An antibody approaching this site on the lipoyl-binding domain of the glycine cleavage system H protein from Coxiella burnetii faced a mixed chemical problem. Glutamate and aspartate side chains, which are costly to remove from water, lay among nonpolar groups on the same strands and loops. All structures and outcomes described here were computed, and no binding measurement supports them.

Target sequence: TFTVGITDHAQEQLGDLVFVELPETNIHVDAGDEVAVVESVKTAADVYSPLSGKVIEINNALENEPATVNRDPYGDGWLYRIT

Starting antibody Fv: VH: EVQLVQSGAEVKKPGSSVKVSCKASGYTYTNARDSWVRQAPGQGLEWMGEILIKVGLPYYAQKFQGRVTITADESTSTAYMELSSLRSEDTAVYYCARREKRLRGGSYWGQGTLVTVSS VL: NFMLTQPHSVSESPGKTVTISCTRSSGSITNFRLQWYQQRPGSAPTTVIYRDKPANSGVPDRFSGSIDSSSNSASLTISGLKTEDEADYYCQSSDRVFRNAVFGGGTKLTVL

Computed backbone of the complex, before any changes:
């Protein structure tokens, strides 16, 4: 199981996020696919899958608190998990 | 399945405004992006702008900046597009479209709303 | 800002294969979203291809997409053409930094 998020550098470049678009669970993704979107008032970025696999879990807390990605990009700010 | 239903056709005079609604029925996600696209008779598709429904944050094509206002009501899954200072060249079918929650999925499109601007 | 260029029209016989191009004027096409829409006369557009994959399970297998970084273009390919494929086809791409979306001029497909 692999947990996918964005780097601390990436969240700094984006600024505070206002929107996170997460994939549906149980979909298959290929390495390099565009799987999620993170968006601030300034800009948006795609989050690509580092590996091929199935999306088994998404971080539903981000629907209401997207800035969690900014506060804790390597912890509570995770986006989705693949297997 | 998501279905988008738009408000009915309108006939407007030059200088007036029109407000078109777009309501999602069935399951929908409130953090969707609602886009507005128009098509003049015999012409291609033209992107006008969009809104992040949950946040209420709109973005407009430069051509329409100052004349278009896009809003949303998250509680009813409804988005609105208002175009002011209408001219005859604004006669077109106006479509709303929403991107599926799946990032690689397609968009759902409303049936279109014909707006005719004539004196 | 950028433009997407499509041929104005293409035609081909039933059963044959047609390819419709979409060339992005600036910025690498691989770095941005790209979608293909089908619009039959009198109907709303529908999404058929997202980059190189079908947009949903209802899209016939004979519709496919590809991205070519060397020509900075995308292609929609329809094999086994049927008369029901006669429609206008639009590509669309965006610039996420400026939240700007652009449609190509559209391509009328005639099935003779």
């Amino acid at each position: 199981t692999f947990t996918v998020g964005i780097t601390d550098h990436a969240q700094e470049q984006l600024g505070d996020l206002v929107f996170v678009e997460l994939p549906e669970t149980n979909i298959h993704v290929d390495a390099g696919d565009e799987v999620a979107v993170v968006e601030s008032v300034k800009t948006a970025a795609d989050v690509y899958s580092p590996l091929s696999g199935k999306v088994i879990e998404i971080n539903n807390a981000l629907e209401n608190e997207p800035a969690t990605v900014n506060r804790d990009p390597y912890g509570d700010g995770w986006l989705y998990r693949i297997t | 399945e998501v279905q988008l239903v738009q408000s009915g056709a309108e006939v407007k005079k030059p200088g007036s405004s029109v407000k078109v609604s777009c309501k999602a029925s069935g399951y929908t996600y409130t953090n969707a992006r609602d886009s507005w696209v128009r098509q003049a008779p015999g012409q291609g598709l033209e992107w006008m702008g969009e809104i992040l429904i949950k946040v209420g944050l709109p973005y407009y094509a430069q051509k329409f900046q100052g004349r278009v206002t896009i809003t949303a009501d998250e509680s009813t899954s409804t988005a609105y597009m208002e175009l002011s200072s209408l001219r005859s060249e604004d006669t077109a079918v106006y479509y709303c479209a929403r991107r599926e929650k799946r990032l690689r999925g397609g968009s759902y499109w409303g049936q279109g709303t014909l707006v005719t601007v004539s004196s | 800002n950028f433009m997407l260029t499509q041929p104005h029209s293409v035609s081909e016989s039933p059963g044959k294969t047609v390819t419709i191009s979409c060339t992005r004027s600036s910025g690498s096409i691989t770095n941005f979203r790209l979608q293909w829409y089908q619009q039959r006369p009198g109907s709303a557009p529908t999404t058929v291809i997202y980059r190189d994959k079908p947009a949903n399970s209802g899209v016939p297998d004979r519709f496919s997409g590809s991205i070519d970084s060397s020509s900075n273009s995308a292609s929609l390919t329809i094999s086994g053409l049927k008369t029901e494929d006669e429609a206008d086809y639009y590509c669309q791409s965006s610039d996420r930094v400026f939240r700007n979306a652009v449609f190509g001029g559209g391509t009328k497909l005639t099935v003779l």

Antibody residues are marked HC (heavy chain) or LC (light chain), and unmarked residues belong to the target. Numbering is sequential along each chain and follows no antibody scheme. A script chose the swaps and applied them to the parent sequence, meaning the best design up to that point.

In the starting model, HC Arg33 and LC Arg99 formed salt bridges with Glu39, HC Arg99 with Glu21, LC Arg33 and LC Arg96 with Asp46, and LC Lys53 with Asp30. HC Asn31 and HC Leu52 rested against Phe19, and HC Val55 against Val18.

HC Lys101Arg, in CDR-H3, was predicted to be tolerated, with no real change in rank. The lysine had only grazed Glu21 and Leu22, whereas the arginine hydrogen-bonded to Asn60. Keeping the charge while gaining this bond brought no evident benefit, and the swap was not retained.

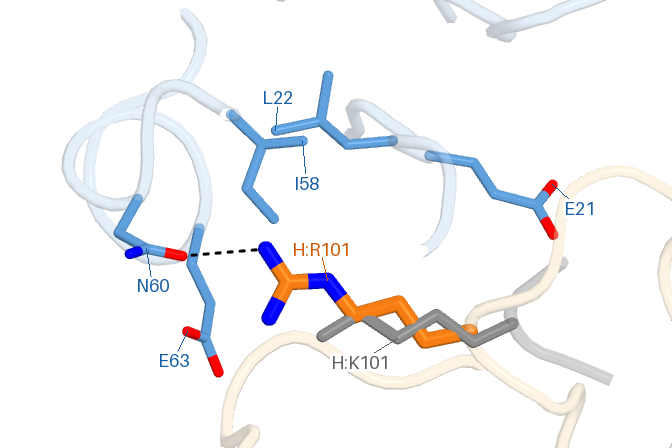
HC Lys101Arg is shown near Glu21, Leu22, Asn60 and Glu63, with the old side chain in gray, the new one in orange and target residues in blue. The close-ups each come from a single predicted structure, whose polar contacts are dashed; the text goes by what most predictions agree on, which may be fewer bonds.

LC Arg96Val, in CDR-L3, increased predicted affinity. The arginine had lain against Asp46 in a salt bridge, while the valine settled onto Ala44 and Ala45. A compact nonpolar group plausibly suited these small strand residues, and the lost bridge may have been dispensable because LC Arg33 also paired with Asp46. This variant became the parent sequence.

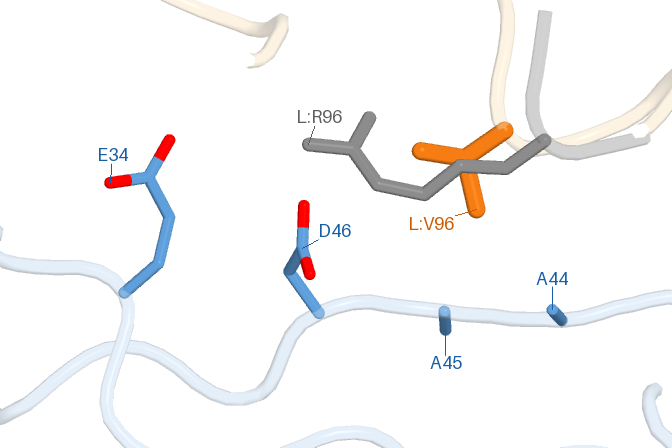
LC Arg96Val is shown with target Glu34, Ala44, Ala45 and Asp46.

HC Thr30Ser, in CDR-H1, left the ranking essentially unchanged. Neither residue made a lasting contact with the target, so the missing methyl group probably mattered little. Elsewhere, LC Asp52 came close to the similarly charged Asp30. The parent sequence was kept.

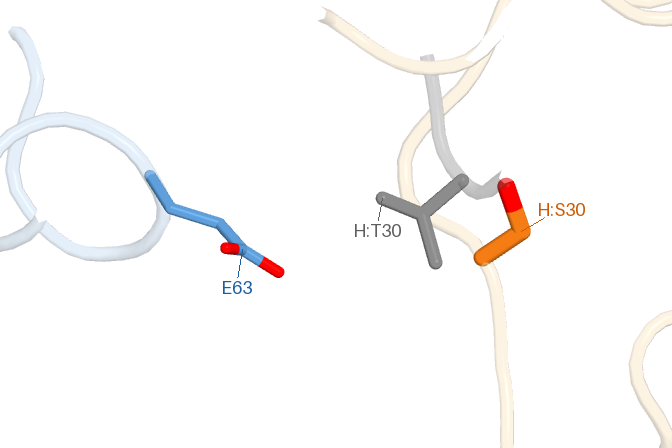
HC Thr30Ser is shown with target Glu63.

HC Leu57Lys + LC Arg51Lys + LC Arg99Ile was far less likely to bind, by the model, and was discarded. The variant could not be placed reliably on the target. In the parent sequence, HC Leu57 had lightly touched Val18 and the stretch from Glu39 to Val41, and LC Arg51 had paired with Glu34. LC Arg99, in CDR-L3, had bridged to Glu39 and hydrogen-bonded to the backbone of the loop residues Ser40, Val41 and Thr43. An isoleucine side chain can do neither, which suggested a cause, although the three swaps were not separated.

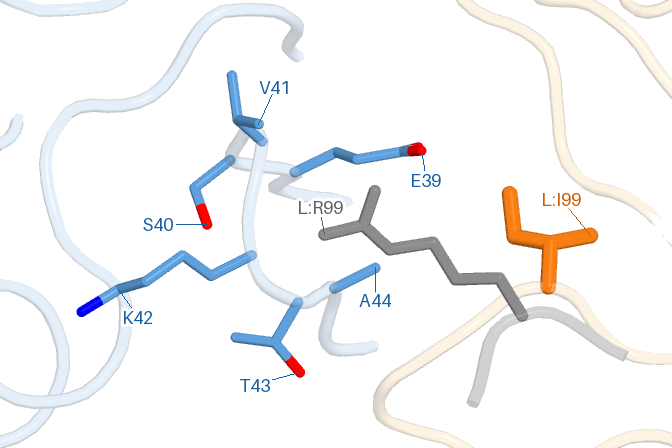
LC Arg99Ile is overlaid on the earlier design's pose, beside target residues Glu39 to Ala44.

With HC Lys54Asn + LC Val96Phe + LC Arg99Trp, predicted affinity decreased sharply. No dependable binding geometry emerged. HC Lys54 had made only marginal contact with Glu63 and Asn64, but both LC positions had been well engaged. Phenylalanine may have crowded Ala44 and Ala45, and tryptophan lacks the charge and multiple donors that arginine had offered to Glu39 and the adjoining loop. The blame could not be apportioned, and none of the swaps was kept.

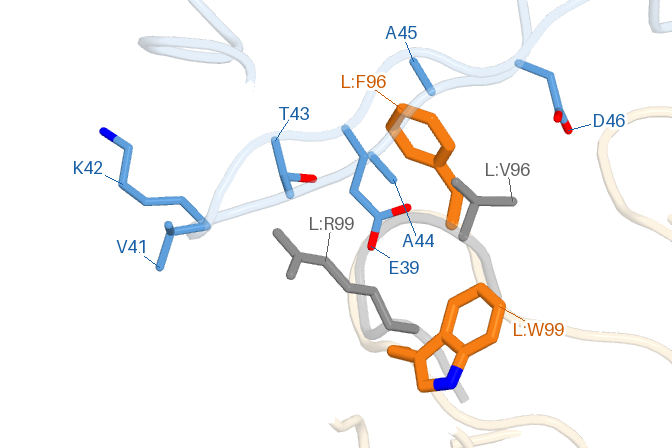
LC Arg99Trp and LC Val96Phe are overlaid on the earlier design's pose, with target Glu39 and Val41 to Asp46.

LC Arg33Leu, in CDR-L1, ranked lower than the parent sequence. The swap removed a salt bridge with Asp46 and left the antibody's placement uncertain. With LC Arg96 already gone, that carboxylate may have been left without a polar partner, a role leucine cannot fill. The swap was dropped.

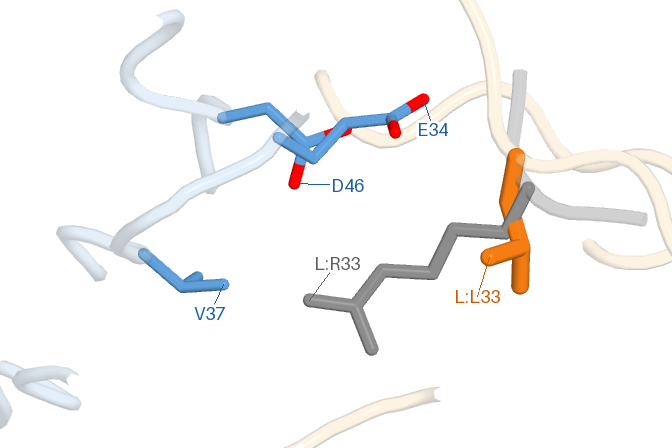
LC Arg33Leu is shown with target Glu34, Val37 and Asp46.

HC Leu57Gly + HC Leu103Thr + HC Arg104Ser was predicted to be severely damaging and was rejected. All three original residues had made only glancing contacts, HC Leu103 with Glu34, HC Arg104 with Ile27, and HC Leu57 around Val18 and Val41. The variant gave no trustworthy complex, and the loss of such faint contacts did not explain so large a fall.

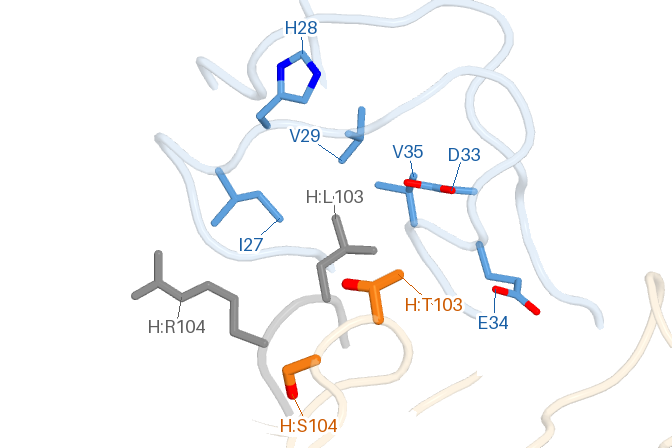
HC Leu103Thr and HC Arg104Ser are overlaid on the earlier design's pose, near target Ile27, Asp33, Glu34 and Val35.

HC Arg104Tyr + LC Phe32Ser + LC Arg33His was superior by the score. Where HC Arg104 had skimmed Ile27, the tyrosine packed against it and hydrogen-bonded to the Glu34 backbone, as befits a broad ring bearing a hydroxyl. LC His33 replaced the salt bridge to Asp46 with a hydrogen bond and leaned on Glu34, so the aspartate still had a polar partner. LC Ser32, like the phenylalanine before it, scarcely reached Glu34. Nearby, LC Arg51 gained packing against Glu34 and LC Lys53 bonded to the His28 backbone, although LC Asp52 approached the like charge of Asp30. No single swap could be credited, and all three entered the parent sequence.

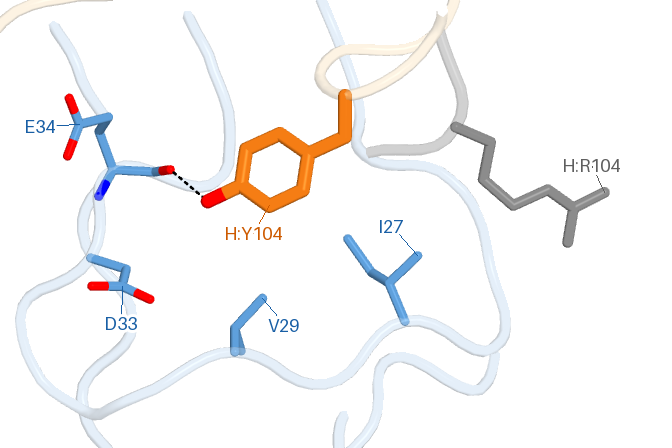
HC Arg104Tyr is shown with target Ile27, Val29, Asp33 and Glu34, the old binder being overlaid on the new pose.

LC Val97Ser, in CDR-L3, made no appreciable difference to predicted affinity. The valine had brushed Ala44, and the serine was similarly peripheral beside Thr43 and Ala44. HC Lys54 gained a hydrogen bond to Asn64, while LC Arg51 lost its packing against Glu34. The parent sequence stayed as it was.

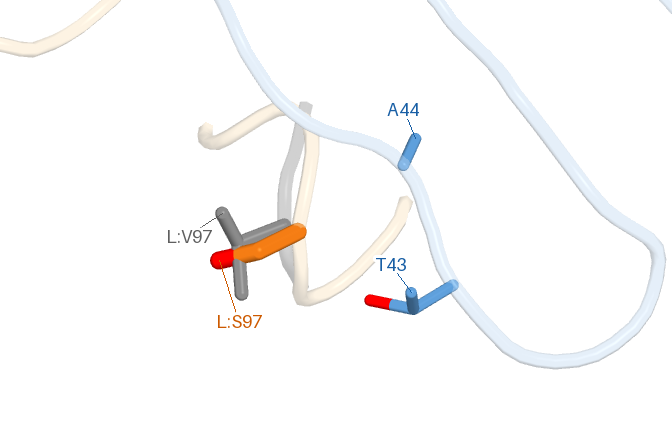
LC Val97Ser is shown with target Thr43 and Ala44.

LC Asn31Arg + LC His33Ser + LC Asn100Tyr was inferior by the score and was not adopted. LC Asn31 had hovered at Glu34 and Asp46, whereas the arginine lay against Tyr48 and bonded to it through its own backbone. LC Ser33 made a backbone hydrogen bond to Glu34 but lacked the histidine's packing and its bond to Asp46. LC position 100 had no stable contact in either form. LC Lys53 exchanged its His28 bond for salt bridges with Asp30 and Asp33, LC Asp52 neared Asp33, and CDR-H3 lost contacts with Ile58 and Leu22. The result again fitted a need for a partner to Asp46, but too much changed to establish that.

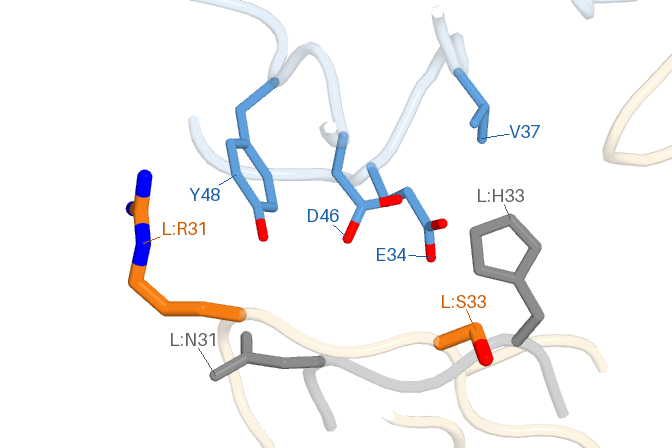
LC His33Ser and LC Asn31Arg are shown with target Glu34, Val37, Asp46 and Tyr48.

HC Lys101Ser ranked about level with the parent sequence. The lysine had by then been resting against Glu63, and the shorter serine instead hydrogen-bonded to Glu21. Among other changes, HC Asn31 gained contact with Glu21 and HC Val55 with Phe19, while HC Arg99 lost its bridge to Glu21. Gains and losses apparently balanced, and the lysine was kept.

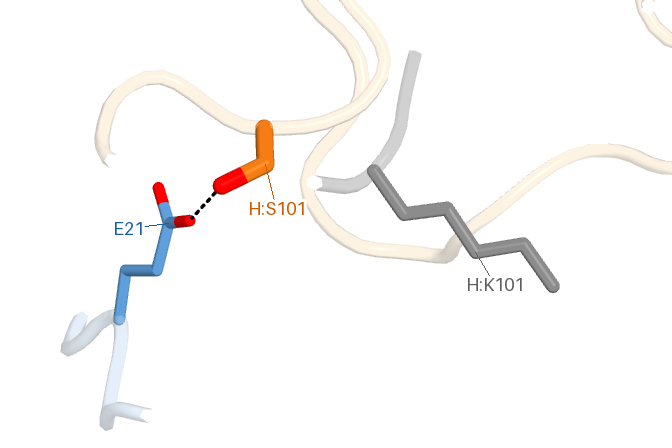
HC Lys101Ser is shown with target Glu21, the old binder being overlaid on the new pose.

HC Arg99His, in CDR-H3, was about as likely to bind as the parent sequence, by the model. The salt bridge with Glu21 disappeared, and the histidine found no steady partner. HC Arg102 and HC Leu103 also lost contacts, while HC Lys54 bonded to the Glu63 backbone and LC His33 packed against Asp46. The bridge therefore seemed dispensable, though the swap was not carried forward.

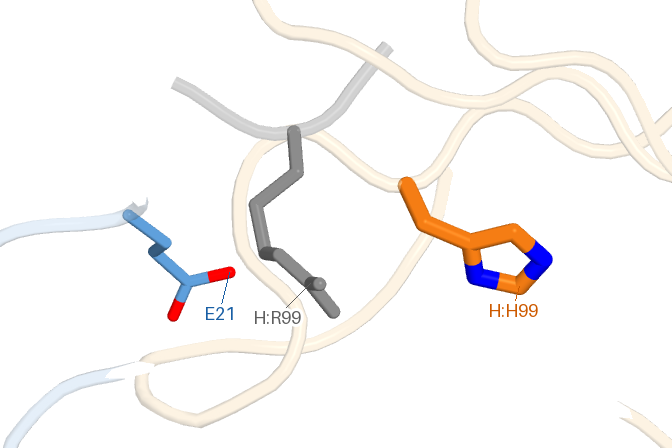
HC Arg99His is shown with target Glu21.

HC Arg102Leu, also in CDR-H3, was predicted to be advantageous. The arginine had stretched across Pro23, Glu24 and Ile58 and bonded to Asn60. The leucine instead nestled against Glu21, Val35 and Ala36, and its backbone hydrogen-bonded to the backbones of Leu22 and Glu24. A nonpolar side chain of moderate size probably seated the loop close enough for this main-chain pairing. HC Tyr29, HC Asn31 and HC Lys54 gained hydrogen bonds to Glu63, the Val20 backbone and Asn64, respectively. HC Leu103 gave up its contacts with Leu22 and Ala36, and HC Leu57 its packing against Val41. The variant became the parent sequence.

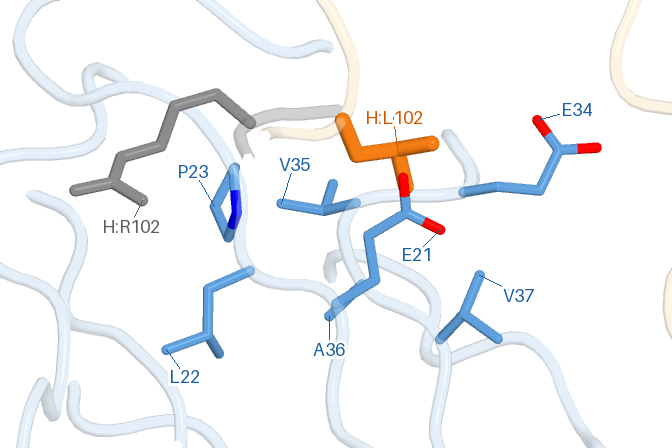
HC Arg102Leu is shown with target Glu21, Leu22, Val35 and Ala36, the old binder being overlaid on the new pose.

HC Leu52Trp + HC Leu102Tyr + HC Tyr104His ranked far lower. The antibody shifted on the target. HC Trp52 spread over Val18, Phe19, Glu39 and Ser40, where the leucine had met only Phe19. HC Tyr102 left Val35 and Ala36 for Phe19, Val37 and Glu39, bonding to Glu21 and Glu39 but losing the main-chain pairing with Leu22 and Glu24. HC His104 kept none of the tyrosine's packing against Glu24 and Ile27, and CDR-H1 lost its bonds to Glu63 and Val20. The larger rings may have displaced a better-fitting arrangement even as they made new contacts. All three swaps were discarded.

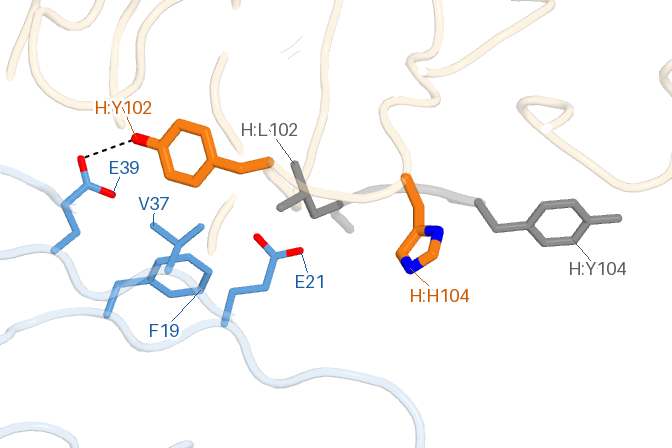
HC Leu102Tyr and HC Tyr104His are shown with target Phe19, Glu21, Val37 and Glu39, the old binder being overlaid on the new pose.

For HC Ala32Val + HC Leu102Phe + LC Arg99Val, predicted affinity decreased greatly, and no credible complex was obtained. HC Ala32 had been only just in reach of Phe19. Phenylalanine may have been too bulky for the leucine's place at Val35 and Ala36, and a valine side chain could not replace the bonds from LC Arg99 to the backbone of Ser40, Val41 and Thr43. The individual effects were unresolved, and the parent sequence was retained.

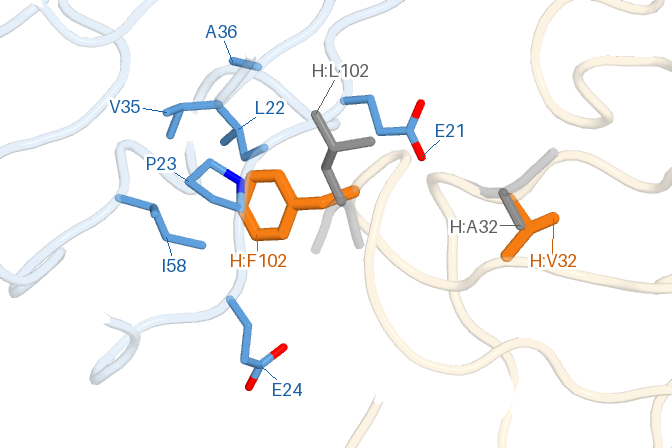
HC Leu102Phe and HC Ala32Val are overlaid on the earlier design's pose, with target Glu21 to Glu24, Val35 and Ala36.

HC Arg99Glu was predicted to be strongly damaging. The bridge to Glu21 was lost, the glutamate made no persistent contact, and HC Tyr29 and HC Lys101 disengaged from Glu63 and Pro23, respectively. Histidine had forfeited the same bridge without penalty in an earlier parent sequence, so repulsion from the acidic surface was the likelier cause. The swap was rejected.

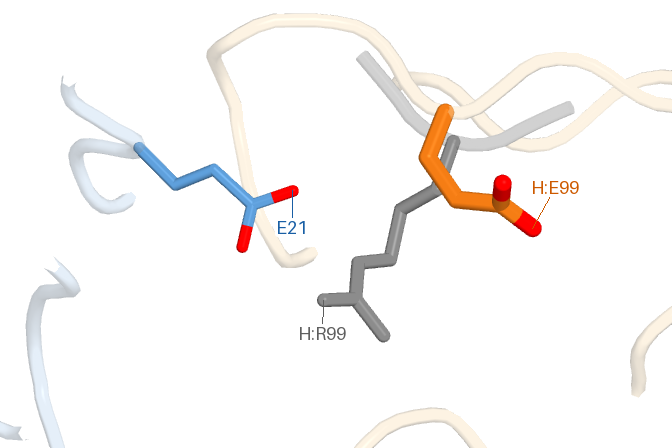
HC Arg99Glu is shown with target Glu21.

The best design overall carried HC Arg102Leu + HC Arg104Tyr + LC Phe32Ser + LC Arg33His + LC Arg96Val. It ranked far higher than the starting antibody, and its interface was predicted with moderate confidence.

Final antibody Fv: VH: EVQLVQSGAEVKKPGSSVKVSCKASGYTYTNARDSWVRQAPGQGLEWMGEILIKVGLPYYAQKFQGRVTITADESTSTAYMELSSLRSEDTAVYYCARREKLLYGGSYWGQGTLVTVSS VL: NFMLTQPHSVSESPGKTVTISCTRSSGSITNSHLQWYQQRPGSAPTTVIYRDKPANSGVPDRFSGSIDSSSNSASLTISGLKTEDEADYYCQSSDVVFRNAVFGGGTKLTVL

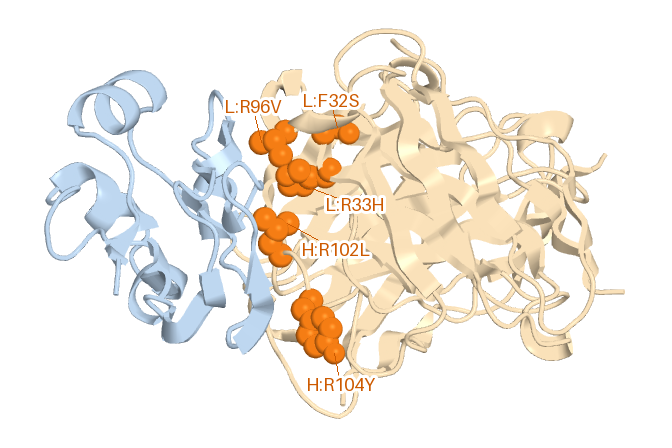
The final complex is shown with the target in pale blue, the antibody in pale orange and side chains that differ from the start as orange spheres.

Despite the acidity of the site, the predictions favored trading several arginines for side chains that fitted its nonpolar patches. The clearest cases, each tested alone, were HC Leu102 against Val35 and Ala36, with its backbone paired to Leu22 and Glu24, and LC Val96 against Ala44 and Ala45. HC Tyr104 over Ile27 was favored as part of a combination, and HC Leu52, HC Val55 and HC Leu103 supplied further modelled packing.

The predictions also favored a hydrogen-bond donor at LC position 33 that reached Asp46, and arginine at LC position 99 facing the backbone from Ser40 to Thr43, although the latter was only ever replaced alongside other swaps. HC Arg33, LC Arg51 and LC Lys53 balanced target carboxylates in the final model but were not tested singly. HC positions 30 and 101 and LC position 97 tolerated the swaps tried, and HC position 99 accepted either arginine or histidine. The choices to avoid, by the model, were an acidic residue at HC position 99, a purely nonpolar one at LC position 33 and, on the weaker evidence of combined swaps, aromatic bulk at HC position 102 or LC position 96.